# Designing a nanobody against a DUF6036 protein

Our target was a bacterial DUF6036 domain-containing protein.

Target sequence: MLPDLPRLAEHLAAEGLRYVLVGGLAVMIHGGTRITQDADIAVAFDLENRRRLVEALRPLNPRPMRLASGAAWEWDEKRIRAPWTIFATDAGRLDLIVRLPGVDDGFEGLYQRSEWREADGVRVRLASIDDLLAMKREADRDKDRDDVRQLRAIQRILNEG

Starting nanobody, numbered sequentially along the chain: EVQLVESGGGLVQPGGSLRLSCAASGRTFGITIMGWYRQAPGKGRELVAGIIVGNGDTGYADSVKGRFTISRDNAKNTLYLQMNSLRPEDTAVYYCAFYQNLLRKGYFILTVYWGQGTLVTVSS

Predicted complex (target, then binder):
Amino acid sequence: MLPDLPRLAEHLAAEGLRYVLVGGLAVMIHGGTRITQDADIAVAFDLENRRRLVEALRPLNPRPMRLASGAAWEWDEKRIRAPWTIFATDAGRLDLIVRLPGVDDGFEGLYQRSEWREADGVRVRLASIDDLLAMKREADRDKDRDDVRQLRAIQRILNEG
Amino acid sequence: EVQLVESGGGLVQPGGSLRLSCAASGRTFGITIMGWYRQAPGKGRELVAGIIVGNGDTGYADSVKGRFTISRDNAKNTLYLQMNSLRPEDTAVYYCAFYQNLLRKGYFILTVYWGQGTLVTVSS
């Protein structure tokens, strides 16, 4: 959740871990007005990054949103799957996104265009507005259309300032 | 430079109601979202309800939908949470938070301001 952004960012700062903050929270940090219950992060899918992600998130006790009664649960790299997976954590709901519709050069391009941004006193790796627009146009739900409208308005403000 | 003071917490029986208030003072321009959060003993802080200042849109955690209503008084810069049909699992310290987004140096900077909290206990 948003109140635990500093906690989430602290763990995501693990050495060598590569991620990019996307989705509604990224829209908010860019200046948008969006109430969200999830943190959406794009992650590199290579085994080394998945290993690092598993270790970084372990203190937040990731668990599935639904777990059948009596089912075994272990947090490991096999839980991180394409196209995306969502977990409950002690820092809120976390959506780990592997497939990036609208971003033709994949995670590497997303990462190169992203930047470190200060938000709520911590540093996060934030997706560019252009990449957010591309992803939301591919999703094309009502909330995505509102996000696109807001992001375009933000771009105009930043270009005029 | 925004100060938030919560009030209205207390002890209430299951099924009862409480109304929380959050009064804001200081430099409140650029506030875009206001919200209520709660933290039960030994747990993390979770979003309960939020409201977007510009258009009044609201959002609620699933656990409180239909029971809690967030609202604001435009004239007094005050945020409210009406809590009905209270349950023991609603027992927590409740915090208000105001989100300020200000344009600086070619991009927006987000700052979150928190109150000190007000305790709600739901017990028979």
């Amino acid at each position: 959740m948003l109140p635990d952004l500093p906690r989430l960012a602290e763990h995501l700062a693990a050495e060598g871990l590569r991620y990019v903050l996307v989705g509604g929270l990224a829209v908010m940090i860019h200046g948008g007005t969006r109430i969200t219950q999830d943190a959406d992060i794009a992650v590199a899918f290579d085994l080394e990054n998945r290993r690092r992600l598993v270790e970084a998130l372990r203190p937040l006790n990731p668990r599935p949103m639904r777990l059948a009664s009596g089912a075994a649960w272990e947090w490991d790299e096999k839980r991180i799957r394409a196209p995306w997976t969502i977990f409950a954590t002690d820092a809120g709901r976390l959506d780990l996104i592997v497939r990036l519709p609208g971003v033709d050069d994949g995670f590497e391009g997303l990462y190169q265009r992203s930047e470190w941004r200060e938000a709520d006193g911590v540093r996060v790796r934030l997706a560019s507005i252009d990449d957010l627009l591309a992803m939301k146009r591919e999703a094309d739900r009502d909330k995505d259309r509102d996000d696109v409208r807001q992001l375009r308005a933000i771009q105009r403000i930043l270009n005029e300032g | 430079e925004v100060q938030l003071v919560e009030s209205g917490g207390g002890l209430v029986q299951p099924g009862g109601s409480l109304r929380l208030s959050c009064a804001a003072s200081g430099r409140t321009f650029g506030i875009t979202i206001m919200g209520w959060y709660r933290q039960a003993p030994g747990k993390g802080r979770e979003l309960v309800a939020g409201i977007i200042v510009g258009n009044g849109d609201t959002g609620y955690a699933d656990s409180v939908k239909g029971r809690f209503t967030i609202s604001r008084d435009n004239a007094k810069n005050t945020l409210y949470l009406q809590m009905n049909s209270l349950r023991p699992e609603d027992t927590a310290v409740y915090y208000c938070a105001f989100y300020q987004n200000l344009l600086r140096k070619g991009y927006f900077i987000l700052t979150v301001y928190w109150g000190q909290g007000t305790l709600v206990t739901v017990s028979s």

Every structure and binding outcome here came from prediction, not measurement.

## The target's M28–I35 stretch

Trial 1 made two substitutions, I33V in CDR1 and N101Q in CDR3, and the model found the nanobody more likely to bind. The smaller valine kept its contact with target T33 but let go of M28. The glutamine preserved asparagine's hydrogen bond to the target's M28 backbone, added one to the G32 backbone and rested against G31. Its extra reach may have helped, though the substitutions were not tested separately. This became the parent sequence.

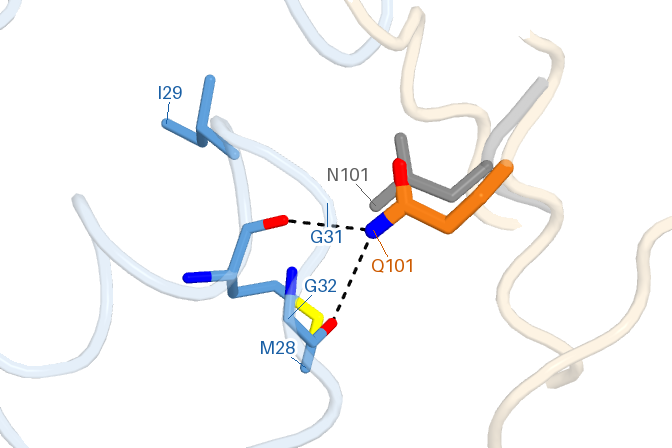
N101Q beside target M28, G31 and G32, with the old side chain in gray, the new one in orange and target residues in blue. Throughout, dashed lines are the polar contacts of just the one model drawn; the text follows the consensus of the predictions, so the two can differ.

Trial 2 added I52V and G59M in CDR2 and I109V in CDR3, and predicted binding became more likely. V52 lay against target T33, as isoleucine had. M59 reached target I35, where glycine had no lasting contact, so covering that hydrophobic side chain was a plausible gain. Position 109 had no stable partner before or after, and binder Q101 lost its bond to target G32. All three substitutions entered the parent sequence.

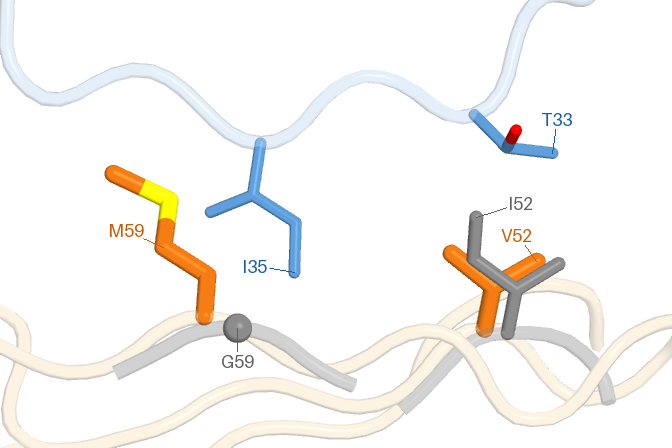
I52V and G59M with target T33 and I35.

## CDR3 beside the target's R117

In trial 3, Y107E and V112N left the nanobody far less likely to bind, by the model. Y107 had leaned on target R117, and glutamate kept that contact while adding a salt bridge. N112 still touched target D120 but lacked valine's backbone hydrogen bond to it, while binder V33 and V52 slipped off target T33. Pairing charges apparently could not offset the other changes, and the parent sequence stayed.

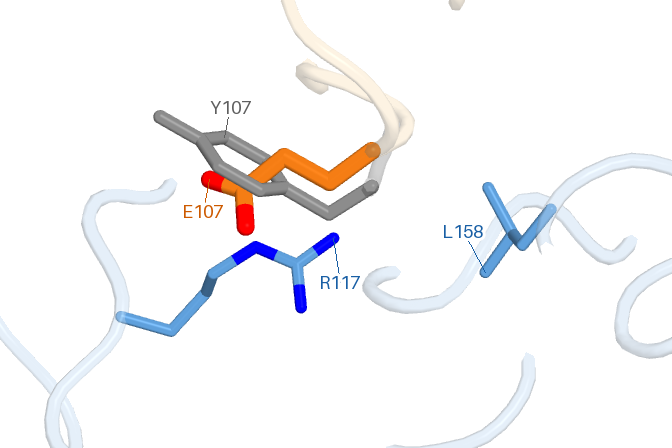
Y107E with target R117 and L158.

Trial 4 combined L103V, G106L and Y107T, which the model rated much less likely to bind. Positions 103 and 106 only grazed target L158, before and after, and threonine still met R117. Binder Y99 lost target M28, and framework Y37 shifted from target L2 to P3. A short threonine may have covered the arginine less well than a ring did, but we could not isolate that effect.

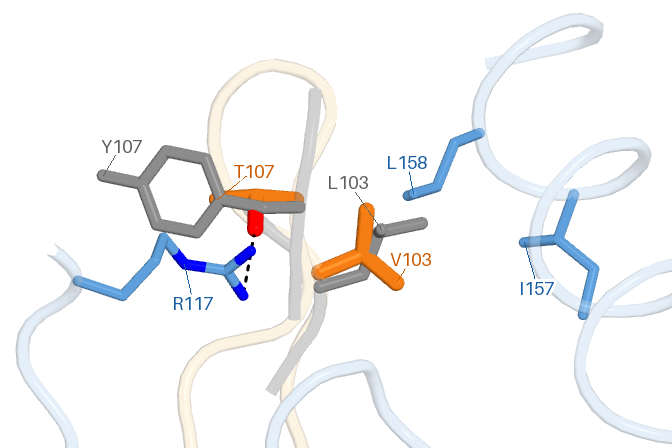
Y107T and L103V with target R117, I157 and L158.

## Around the target's M28, H30 and I35

With F29G, V33I and M59G, trial 5 sharply lowered the predicted likelihood of binding. Position 29 in CDR1 had no lasting contact either way. I33 added target M28 to the valine's contacts, now T33 and I35, while G59 merely brushed I35. Losing methionine's packing may have mattered, as may extra flexibility from the glycines. Binder Y60 and Q101 gained hydrogen bonds to target Q37 and G32, without rescuing the design.

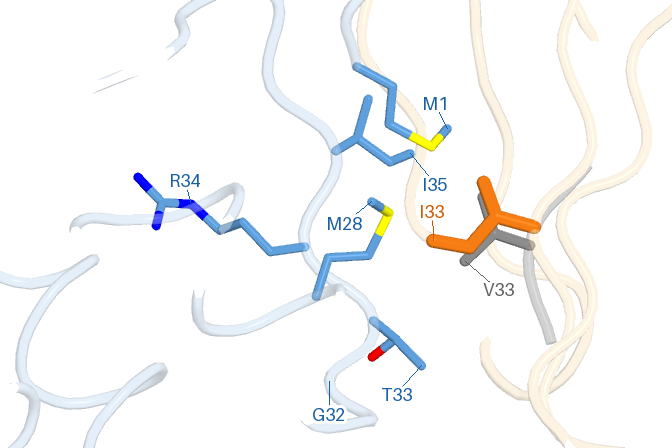
V33I with target M28, T33 and I35.

Trial 6 changed three CDR3 aromatics through Y99M, Y107W and F108L, and the model judged binding far less likely. In the parent sequence, Y99 met target M28, Y107 met R117, and F108 nestled among H30, G31, I154, I157 and L158. The variant could not be placed reliably on the target, so we had no new contacts to interpret.

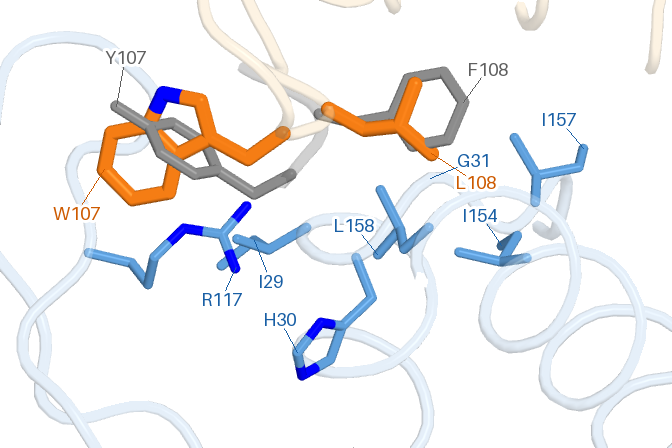
F108L and Y107W with target H30, G31, R117, I154, I157 and L158.

Trial 7 paired V33I with Y99I, giving a design less likely to bind in the prediction. I33 retained target T33 and I35 and picked up M1, while position 99 traded target M28 for M1. Chain ends are often mobile, so M1 may have been a poorer anchor than the helical M28. Nothing from trials 5 to 7 was kept.

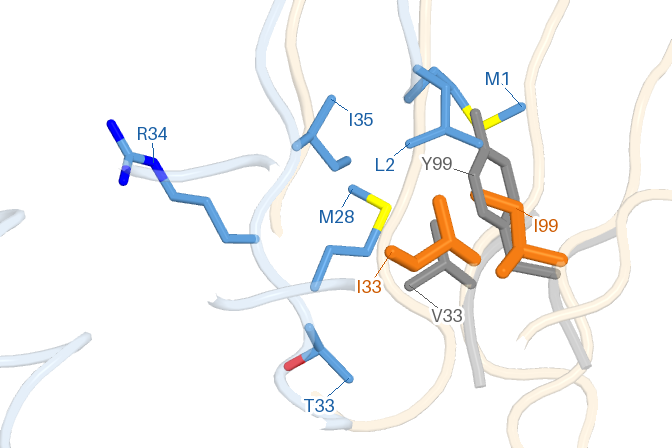
V33I and Y99I with target M1, M28, T33 and I35.

## The target's R117–D120 stretch and C-terminal helix

Trial 8 introduced V52L and L110I, and modelled binding became much less likely. Position 52 moved from target T33 to R34 and I35, and binder V33 lost target T33 too. In CDR3, I110 preserved leucine's backbone bond with target D120 but exchanged I29 for M28 and A119. Either rearrangement could have been costly, conservative though both substitutions looked.

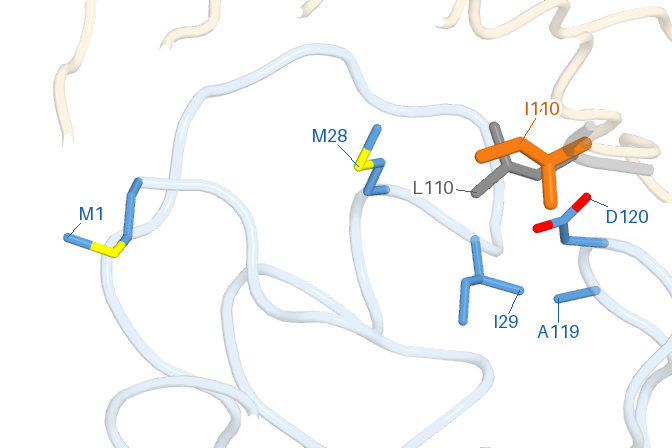
L110I with target M28, I29, A119 and D120.

In trial 9 came Y107M and T111Y, which the model considered less likely to bind. Methionine lay along target R117 as tyrosine had, and position 111 still only skimmed target D120. These contacts did not explain the decline.

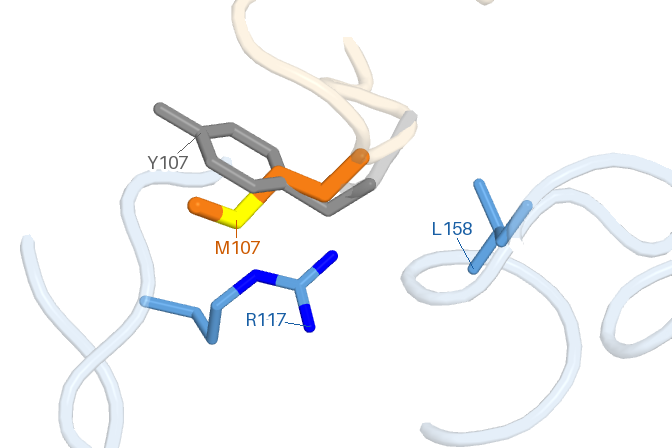
Y107M with target R117 and L158.

Trial 10 tested G50A and F108S, and the computed likelihood of binding fell steeply. Position 50 in CDR2 stayed at the fringe of target I35. Serine at 108 kept only target H30, giving up G31 and the helix residues I154, I157 and L158. The likeliest explanation was that a small polar side chain could not cover the hydrophobic patch that phenylalanine had occupied.

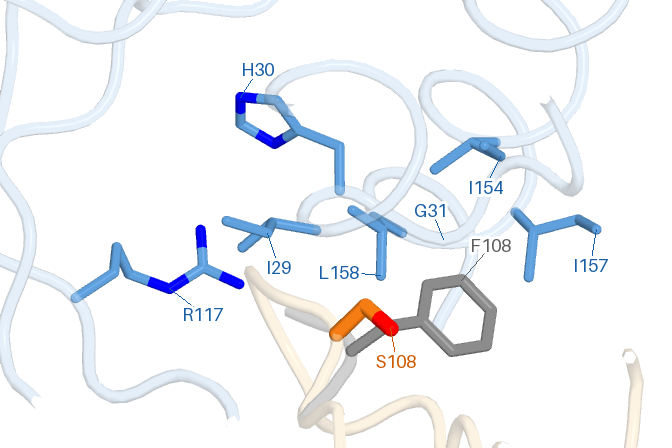
F108S with target H30, G31, I154, I157 and L158.

Trial 11 put Y99F together with L110I, and by the model this nanobody was far less likely to bind. Without the hydroxyl, F99 still held target M28 and added M1. I110 kept target I29 and the D120 backbone bond while gaining M28 and A119, although framework Y37 lost target L2. The contacts offered no clear cause. L110I was shared with trial 8, casting suspicion on a branch so near the backbone without proving it responsible.

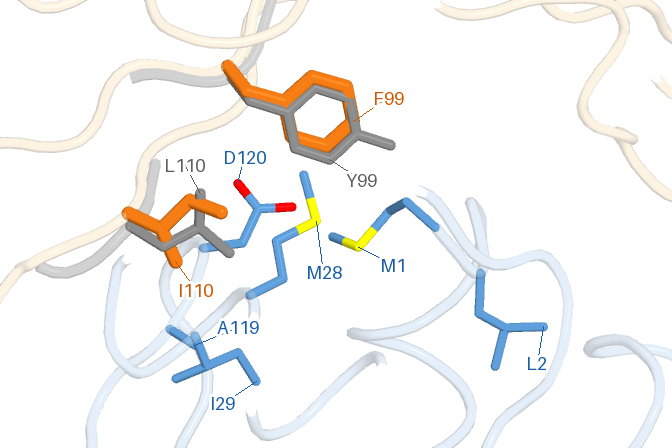
L110I and Y99F with target M1, M28, I29, A119 and D120.

For trial 12 the substitutions were L103F, Y107F and F108Y, and the model made binding much less likely. F103 settled on target L158, which leucine had scarcely reached, and F107 stayed on R117. Y108 gained a backbone hydrogen bond to target R117 but lost I157 and L158, perhaps because its hydroxyl suited that nonpolar surface poorly. The parent sequence was still the one from trial 2.

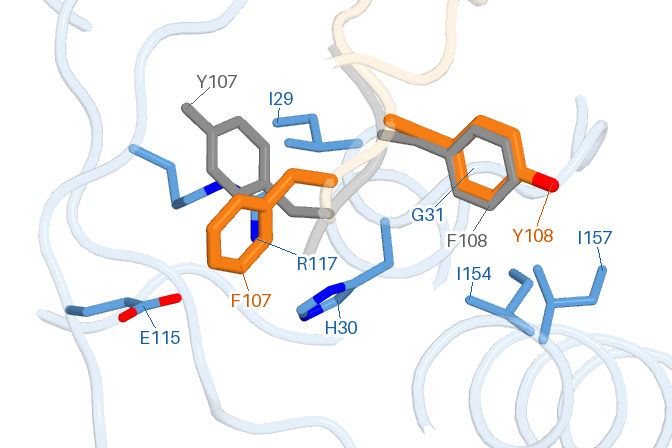
F108Y and Y107F with target H30, G31, R117, I154 and I157.

## CDR1 and CDR2 at the target's T33

Trial 13 brought V33T and V52Q, and the nanobody became more likely to bind, according to the model. Both valines had simply rested against target T33. Now the binder's T33 hydrogen-bonded to that residue's backbone while still touching target I35, and Q52 both bonded to and lay against target T33. Elsewhere, binder T32 gained target T33, Y99 reached I35, and Q101 recovered its G32 bond. Polar partners seemed to suit this loop, though the credit belonged to the pair. Both joined the parent sequence.

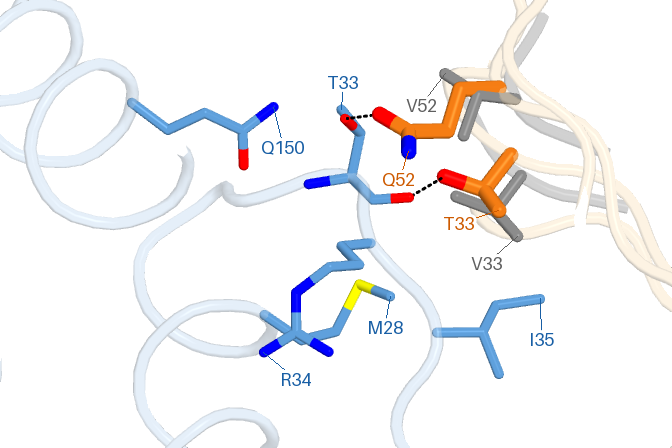
V33T and V52Q with target T33, R34 and I35.

Trial 14 applied Q52N, G106F and Y107R, with predicted binding far less likely as a result. The shorter N52 hydrogen-bonded to target T33 and its backbone but lost glutamine's packing. F106, like glycine, hardly met target L158. R107 set a positive charge against target R117, a plausible source of repulsion, and framework R45 and W114 both lost target L2. None of these substitutions was retained.

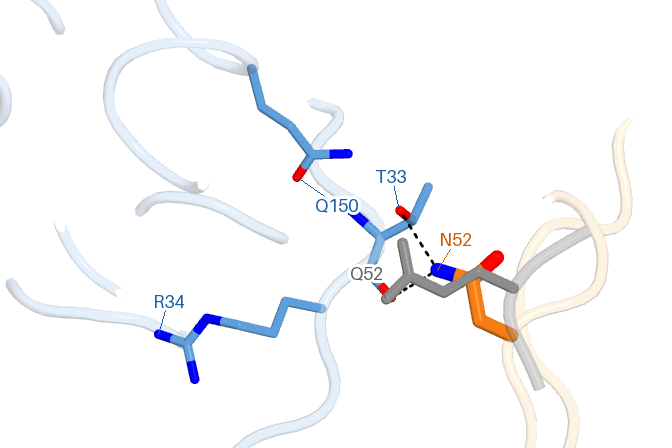
Q52N with target T33, R34 and Q150.

Trial 15 tried Q52Y and G106E, a combination the model found much less likely to bind. Tyrosine pressed against target T33 and R34 but lacked glutamine's hydrogen bond, while E106 remained at the edge of target L158. The missing bond may have mattered, or CDR3 may have needed glycine's backbone freedom. The parent sequence stood.

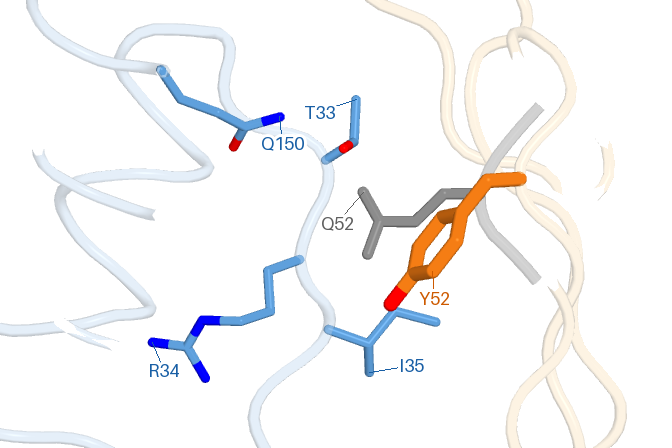
Q52Y with target T33, R34 and I35.

## The whole interface

The best design came from trial 13. It differed from the start by I33T, I52Q, G59M, N101Q and I109V, had a confidently predicted interface and was, by the model, far more likely to bind.

Final sequence: EVQLVESGGGLVQPGGSLRLSCAASGRTFGITTMGWYRQAPGKGRELVAGIQVGNGDTMYADSVKGRFTISRDNAKNTLYLQMNSLRPEDTAVYYCAFYQQLLRKGYFVLTVYWGQGTLVTVSS

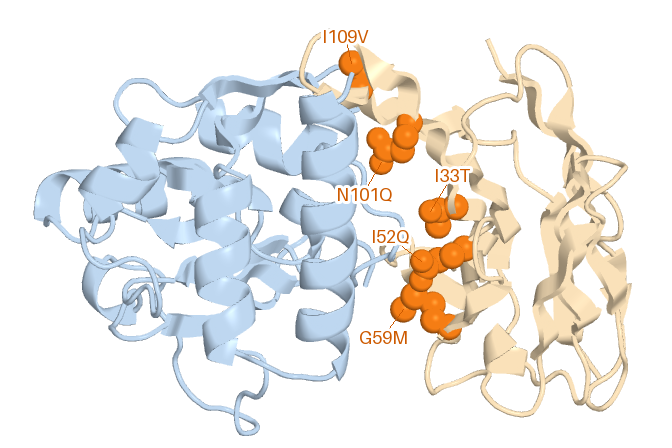
The final complex, with the target in pale blue, the binder in pale orange and side chains that differ from the start as orange spheres.

So what did this target want? Along its G31–I35 loop, the predictions favored hydrogen bonding beside hydrophobic packing: threonine at binder position 33, glutamines at 52 and 101, and methionine at 59 against target I35.

In CDR3, they favored keeping F108 between target H30 and the C-terminal helix, Y99 on target M28 and Y107 on target R117. Binder L110 and V112 held target D120 through backbone hydrogen bonds, while framework Y37, R45 and W114 gathered around target L2.

The predictions disfavored designs that shrank F108 or gave it a hydroxyl, replaced Y99, G106 or Y107, put isoleucine at 110, or put leucine, asparagine or tyrosine at 52. Because substitutions always came in groups, each preference remained an inference. Overall, the model favored adding polar partners at the target's loop while preserving the aromatic contacts of CDR3, and a new salt bridge or hydrogen bond was no guarantee of improvement.